Student: A histidine on a beta strand marks this site, with hydrophobic side chains nearby. The target is the IIA component of a fructose-subfamily PTS system from Bacillota, and the binder is a 78-residue minibinder.

Target: MNIQEYISKDCVTFQLQADKKEAALKEMAELLYQAGKVKNLSLYLKAVEERELEYTTGIGGGIAIPHGKSATVPHACIAFGKSETGIAWNSLDEKPVYCVFMLAIPEHEDETHLDMLSTLARKLMHQEVQEALLQANDIDTFYQAIE

Starting binder: YSKEEINKEDFDIFDLIWNVAYLAHKYGHESPEINREFRRRFEEIKEKAKKFGEKYGVEEEGQMLIFITQVATDLSLN

Predicted structure:
């Protein structure tokens, strides 16, 4: 399975403007909504925010994987956002987040969302990939980093 | 310890997360008792990941596995 199948180039930004977690969640959800991946922005964002309140999605290495399951998501997909300045995410390693992967998950899903997350997580555990993502400034370099 | 040994145990824990997650997704909603057993299983995996990080001095990798296990729990059981 190729993770690029879940990340449309319309769902990628290298200039995430938010300086706080809550604003970043909103900006990322808006990216998915504008790309047509989420059919109701406020319902989807609420699901993401409620999940984030349970425990941080900042996994370390400058990466966060916020996620939400919603009936307003027709197909499992991922948005990527890169912050130049870093965002306080209450990450497990207590460092800022620069790379945000937002996962949009349908409520009635077979095993596709588990495959999507497993594939993404396998790549993100490698320090080489983490460092390449920090250096990526365009879509081709981004897709190469997660290849 | 060699880097190959560390990478093998890391990969083995990762595989365990997803094997349990697929089973939890398939069976974890059959009863509250089965659901609780899968949640207990995920907590055991988190403890294994923590001990892995401590054993090899790679606590950040251990923490990442713990977080991934929490996400797998959410997606398979919630």
């Amino acid at each position: 399975m190729n993770i690029q199948e879940y990340i449309s180039k319309d769902c990628v930004t290298f200039q995430l403007q938010a300086d706080k977690k809550e604003a970043a969640l909103k900006e990322m959800a808006e990216l998915l909504y504008q790309a047509g991946k989420v059919k109701n922005l406020s319902l989807y964002l609420k699901a993401v925010e409620e999940r984030e309140l349970e425990y941080t999605t900042g996994i370390g290495g400058g990466i966060a994987i916020p996620h939400g399951k919603s009936a307003t998501v027709p197909h499992a997909c991922i948005a990527f956002g890169k912050s130049e300045t870093g965002i306080a995410w209450n990450s497990l390693d207590e460092k800022p987040v620069y790379c945000v992967f937002m996962l949009a998950i349908p409520e009635h899903e077979d095993e596709t969302h588990l495959d999507m997350l497993s594939t993404l997580a396998r790549k993100l555990m490698h320090q080489e990939v983490q460092e390449a993502l920090l250096q990526a400034n365009d879509i081709d370099t981004f897709y190469q980093a997660i290849e | 310890y060699s880097k190959e040994e560390i990478n093998k145990e890391d990969f083995d824990i990762f595989d365990l997360i997803w094997n349990v997650a697929y089973l939890a997704h398939k069976y974890g909603h059959e009863s509250p008792e089965i659901n609780r057993e899968f949640r207990r299983r995920f907590e055991e995996i988190k403890e294994k990941a923590k001990k892995f990080g401590e054993k090899y001095g790679v606590e950040e990798e251990g923490q990442m596995l713990i977080f991934i296990t929490q996400v797998a729990t959410d997606l398979s059981l919630n």

Tutor: Every structure and outcome here is a computed view of the interface, and none is a laboratory measurement. Each step alters the binder and is compared with the working design, the best so far.

Student: Glu60, in the binder's third helix, has no lasting target contact. Is E60K good or bad for binding?

Tutor: Bad, by prediction. The variant cannot be placed reliably on the target, and the contacts don't explain why.

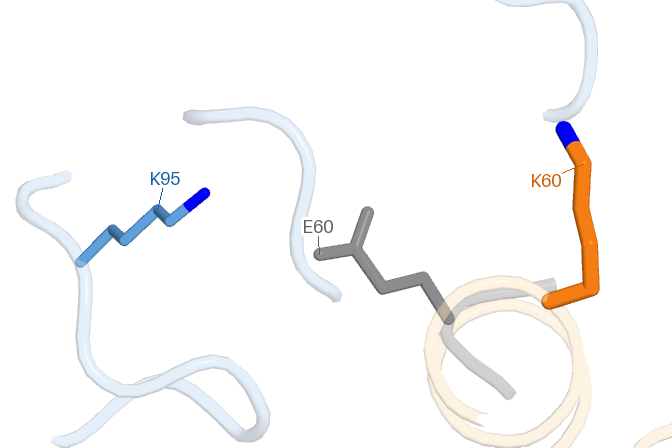
E60K overlaid on the earlier pose near target Lys95, with the old side chain gray, the new one orange and the target blue. Each close-up shows one of several predicted models, with close polar atoms joined by dashes; the text counts only contacts that most of the models share.

Student: Trp18, in the first helix, rests on target Leu117 and Ser118, while Gln63 grazes target Leu92. Does W18F+Q63F make a better binder?

Tutor: Yes, a far better one is predicted, and it becomes the working design. Phe18 keeps both partners, while Phe63 finds no steady one. A smaller ring may fit that target helix better, but neither substitution is tested alone.

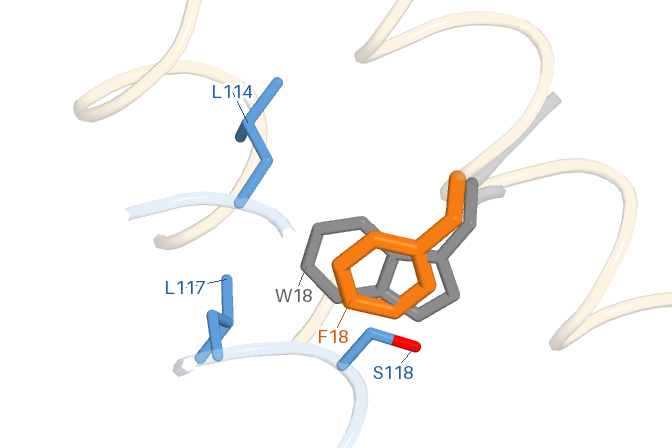
W18F beside target Leu114, Leu117 and Ser118.

Student: Asp10 brushes target Met125, and Phe18 meets Leu117 and Ser118. Asp74 forms a salt bridge with target Arg51 and a hydrogen bond with His67, close to Glu54. How does D10E+F18H+D74H compare?

Tutor: It probably underperforms by a wide margin. Glu10 still brushes Met125, His18 moves to target Asp115, and His74 touches Arg51 and hydrogen-bonds to Glu54. The binder shifts, and its Tyr22 and His25 lose hydrogen bonds. Losing the salt bridge and making position 18 polar may both contribute.

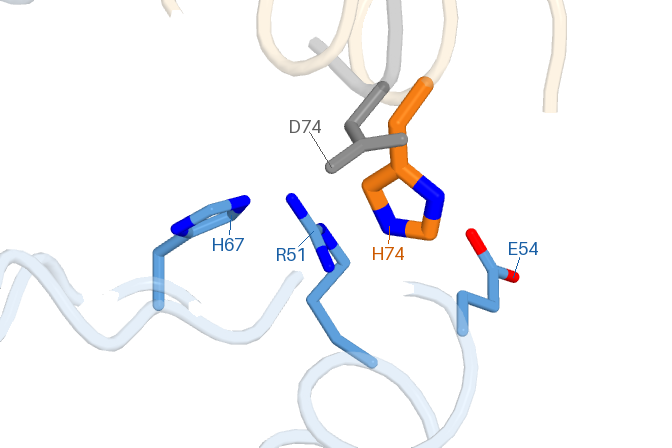
D74H among target Arg51, Glu54 and His67.

Student: Ser76 only just reaches target Leu114. Is S76T a downgrade?

Tutor: Yes, a predicted downgrade. Thr76 settles against Leu114, binder Phe67 trades target Thr56 for Ile65, and the backbone of binder Leu75 gains a hydrogen bond to target Lys69. Perhaps beta-branched threonine suits the helix poorly; the contacts leave it unclear.

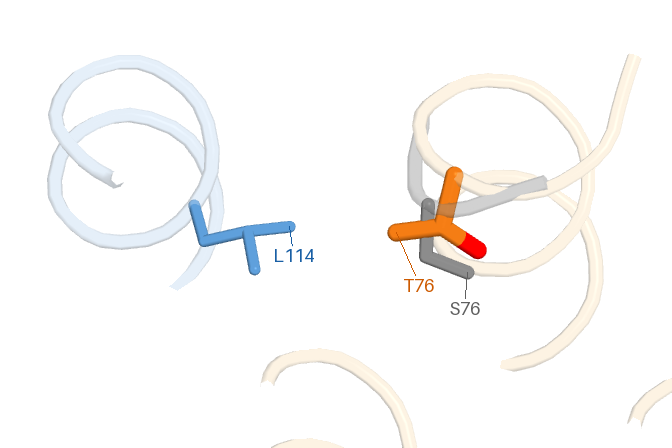
S76T next to target Leu114.

Student: Phe18 lies against target Leu117 and Ser118, and Val71 against target His67 and Leu117. What's the binding outcome of F18L+V71T?

Tutor: A large predicted reduction, with no dependable docked arrangement. Leucine offers less surface and threonine puts a hydroxyl in a largely nonpolar spot, so either could be responsible.

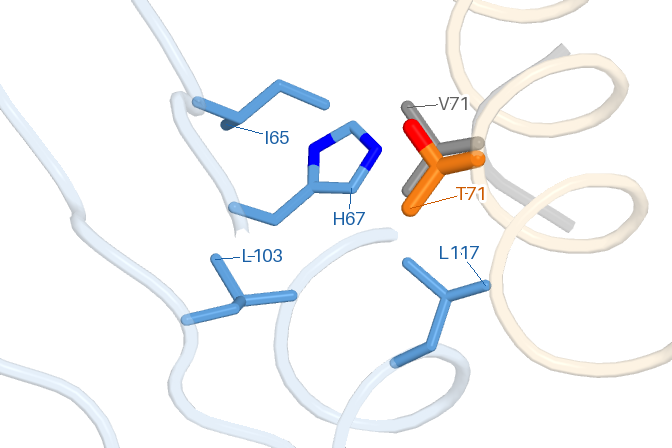
V71T facing target Ile65, His67, Leu103 and Leu117.

Student: Tyr22 hydrogen-bonds to target Asp115, and His25 to the target backbone at Glu109 and Asp110. Leu75 nestles among target His67, Ile105, His113 and Leu117. Is Y22F+H25R+L75K good or bad?

Tutor: Very bad, in the prediction, and no convincing complex emerges. Removing the tyrosine hydroxyl and burying a lysine charge are plausible costs, though the three effects can't be separated.

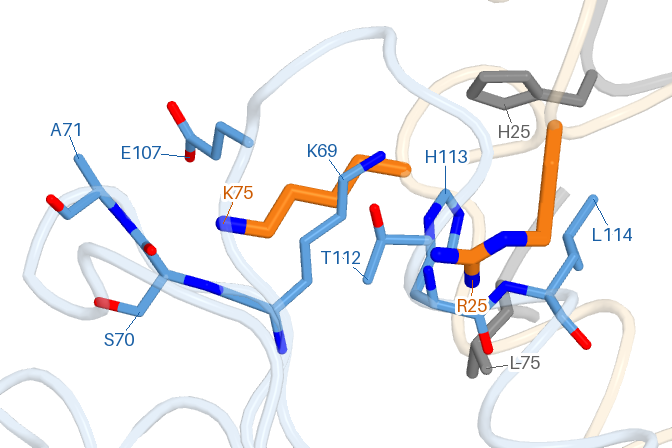
H25R and L75K overlaid on the earlier pose, near target Lys69, Glu107, His113 and Leu114.

Student: Gln70 leans on target Tyr55. Does Q70W improve the binder?

Tutor: No, it is predicted to be far worse, and its placement is uncertain. The bulky indole may lack room beside that target loop.

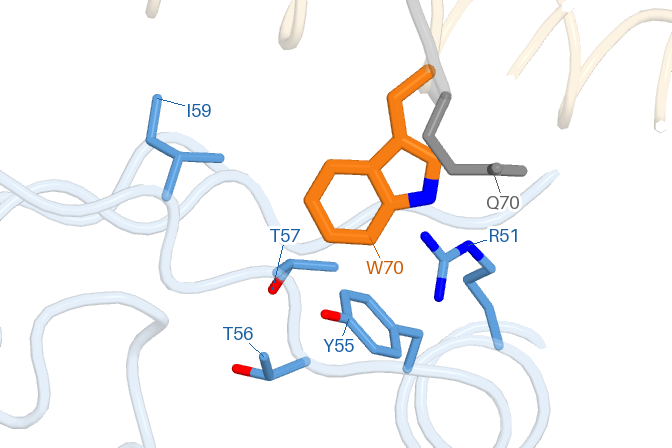
Q70W near target Arg51, Tyr55 and Ile59.

Student: Return to Leu75, among target His67, Ile105, His113 and Leu117. How does L75T alone compare?

Tutor: It probably falls far short of the working design, with no trustworthy fit. Shorter, polar threonine presumably fills this hydrophobic pocket poorly.

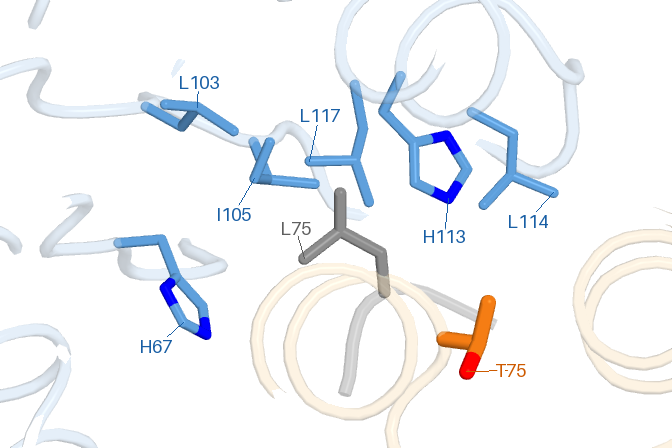
L75T overlaid on the earlier pose, among target His67, Ile105, His113 and Leu117.

Student: Phe14 covers target Ser118, Ala121 and Arg122. Should F14L count as a downgrade?

Tutor: No, a predicted upgrade, and it is carried forward. Leu14 contacts target Arg122 and Met125, while binder Phe18 gains Ala121 and binder Glu61 gains Met125. The smaller hydrophobe may let its neighbours settle closer to the target helix.

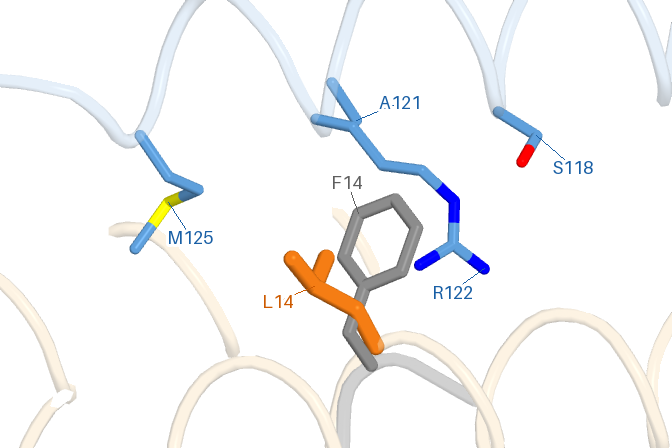
F14L alongside target Ser118, Ala121, Arg122 and Met125.

Student: Glu60 still has no steady target partner. What does E60K do to binding in this background?

Tutor: A large reduction is predicted, with no reliable placement. Reversing the charge could alter longer-range electrostatics, but no direct contact accounts for it.

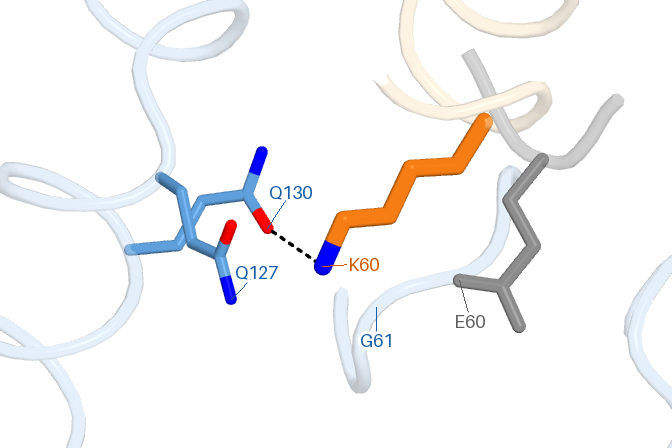
E60K near target Gly61, Gln127 and Gln130.

Student: Glu61 touches target Met125 and hydrogen-bonds to Gln127. Good or bad for binding: E61L?

Tutor: Very bad, as modelled. Leu61 keeps Met125 but cannot hydrogen-bond to Gln127. Binder His25 and Asn78 also lose hydrogen bonds, to target Asp110 and Lys69. New packing elsewhere apparently fails to compensate for those polar links.

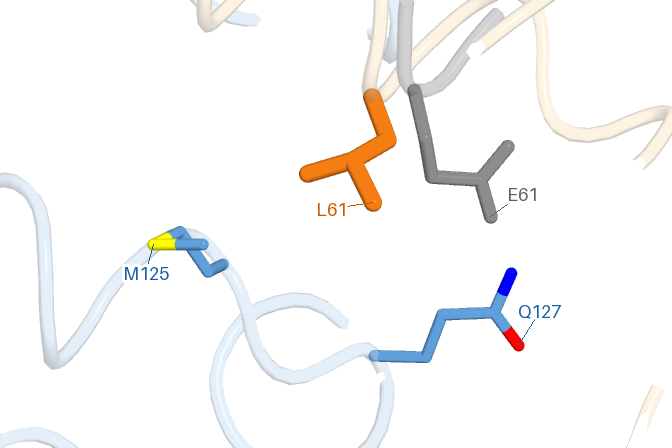
E61L beside target Met125 and Gln127.

Student: Leu75 still sits among target His67, Ile105, His113 and Leu117. Does L75A make a better binder?

Tutor: No, a much worse one is expected, without a well-defined complex. Alanine is nonpolar and favors helices, so the likely problem is lost volume in the pocket.

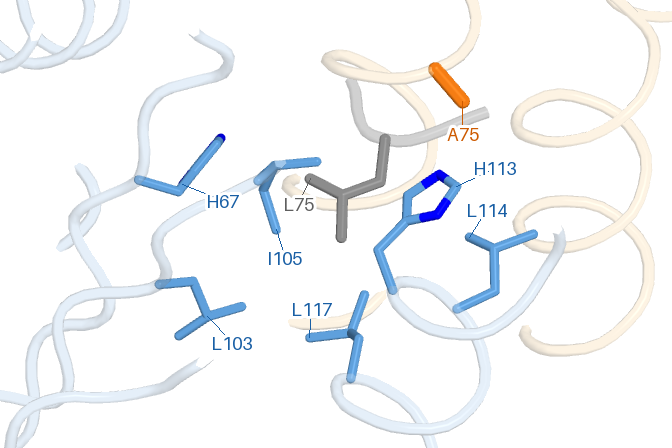
L75A overlaid on the earlier pose, facing target His67, Ile105, His113 and Leu117.

Student: Asp15 forms a salt bridge with target Arg122, Val71 meets target Ile65, His67 and Leu117, and Leu75 occupies its pocket. How does D15Y+V71F+L75F compare?

Tutor: It probably underperforms badly, and its docking is unresolved. Two phenyl rings may overcrowd the site while tyrosine removes a charge pair, but the blame can't be apportioned.

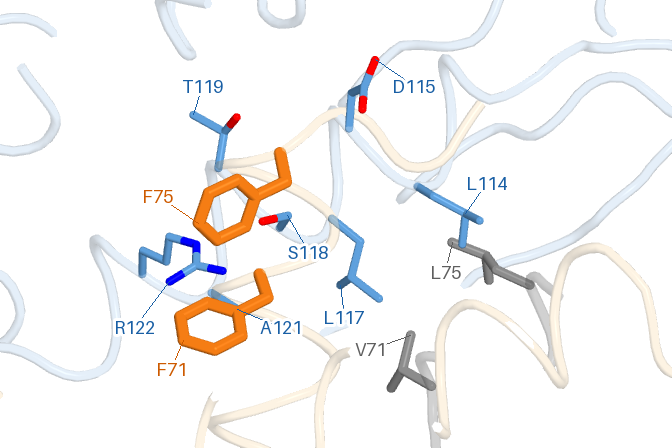
L75F and V71F overlaid on the earlier pose, with target Leu114, Leu117, Ser118 and Ala121.

Student: D15E keeps the negative charge that pairs with target Arg122. Is it a downgrade?

Tutor: Yes, a large one in the prediction, leaving no credible placement. Glutamate is just one methylene longer, which suggests that geometry matters here as well as charge.

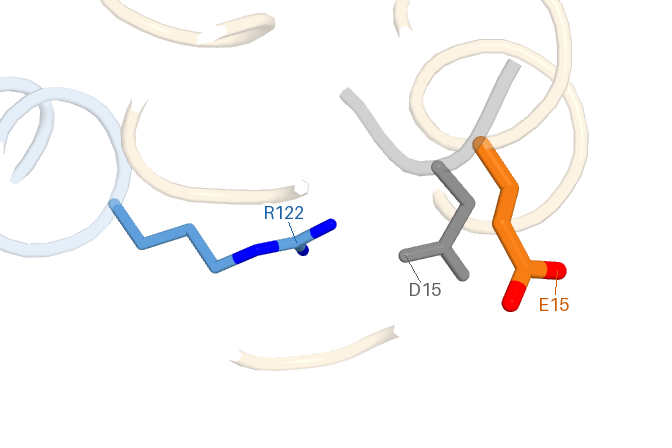
D15E overlaid on the earlier pose, beside target Arg122.

Student: Phe67 rests against target Ile59 and Leu92. What's the binding outcome of F67G?

Tutor: A predicted improvement, giving a new working design. Gly67 hardly reaches either residue, but binder Glu60 now hydrogen-bonds to the backbone of target Gly61 and touches Asp93, despite their like charges. Removing the ring may let the helix approach these loops, outweighing glycine's usual cost to a helix.

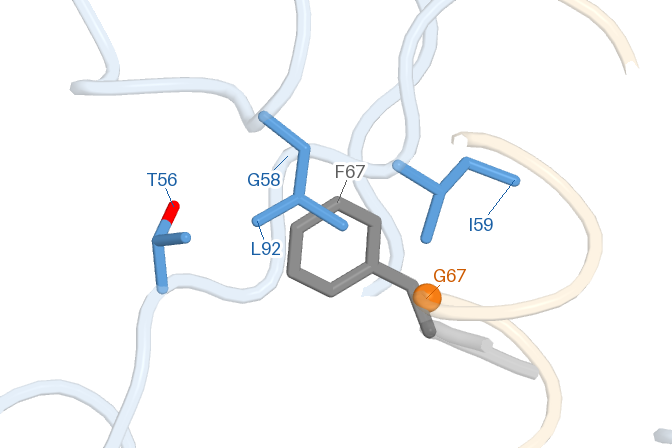
F67G near target Thr56, Gly58, Ile59 and Leu92.

Student: Val71 contacts target Ile65, His67 and Leu117. Is V71I good or bad?

Tutor: Neither, by prediction, so valine stays. Ile71 has the same partners, suggesting that a little more aliphatic bulk fits but adds nothing.

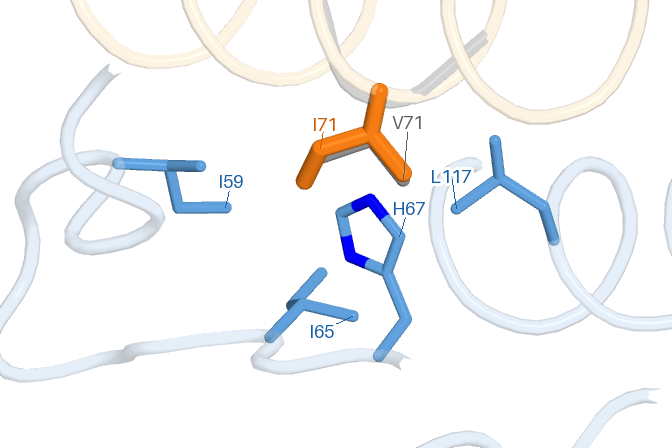
V71I among target Ile59, Ile65, His67 and Leu117.

Student: Asp10 grazes target Met125, and His25 touches target Asp110 and Leu114. Glu60 bonds to target Gly61 and lies against Asp93. Does D10I+H25F+E60K make a better binder?

Tutor: Yes, it is predicted to, and all three are kept. Ile10 presses against Met125, and Phe25 spreads over target Glu109, Asp110, Glu111, His113 and Leu114. Lys60 touches Gly61 and hydrogen-bonds to target Gln127 and Gln130. Broader packing and relief of repulsion from Asp93 may help. E60K alone fares poorly in earlier backgrounds, so it may depend on Gly67 or simply be offset by its companions.

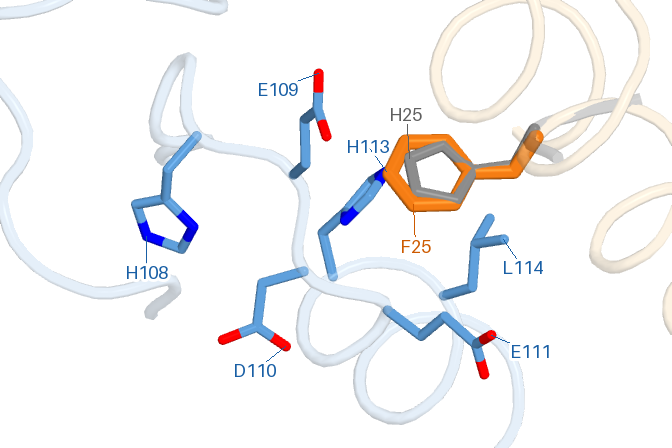
H25F against target Glu109, Asp110, Glu111, His113 and Leu114.

Student: Which design is best overall?

Tutor: That one, predicted to be far better than the start. It carries D10I+F14L+W18F+H25F+E60K+Q63F+F67G.

Final binder: YSKEEINKEIFDILDLIFNVAYLAFKYGHESPEINREFRRRFEEIKEKAKKFGEKYGVEKEGFMLIGITQVATDLSLN

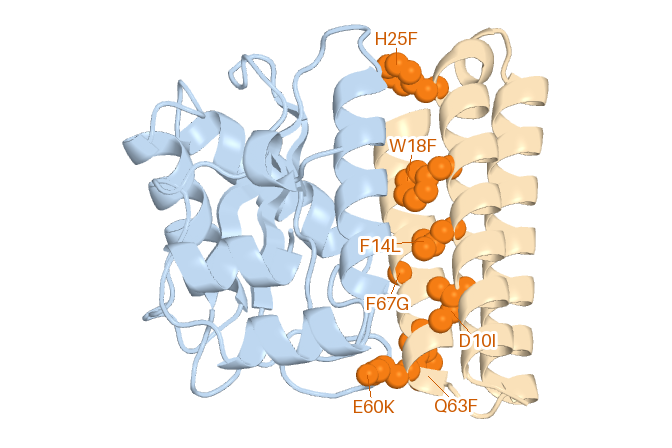
The final complex, with the target pale blue, the binder pale orange and side chains that differ from the start as orange spheres.

Student: What does this target want from a binder?

Tutor: The predictions favor closely sized hydrophobes at the center: leucine at binder position 75, valine or isoleucine at 71, and phenylalanine at 18, all meeting target Leu117. Binder Ile10, Leu14, Met64, Leu65 and Ile68 gather around target Met125, while Phe25 covers the target's acidic loop and Leu114. At position 67, glycine is preferred to phenylalanine.

Around that core, they favor keeping specific binder-to-target polar pairs: Asp15 with Arg122, Asp74 with Arg51 and His67, and Tyr22 with Asp115. The evidence at positions 10, 18, 22, 25 and 74 comes only from combined substitutions, so it is less certain, and 64, 65 and 68 are never varied.

They disfavor a small or polar residue at 75, a longer acid at 15, leucine in place of Glu61, tryptophan at 70 and threonine at 76. Lysine at 60 appears in a favored design only alongside other changes, so it needs judging in context.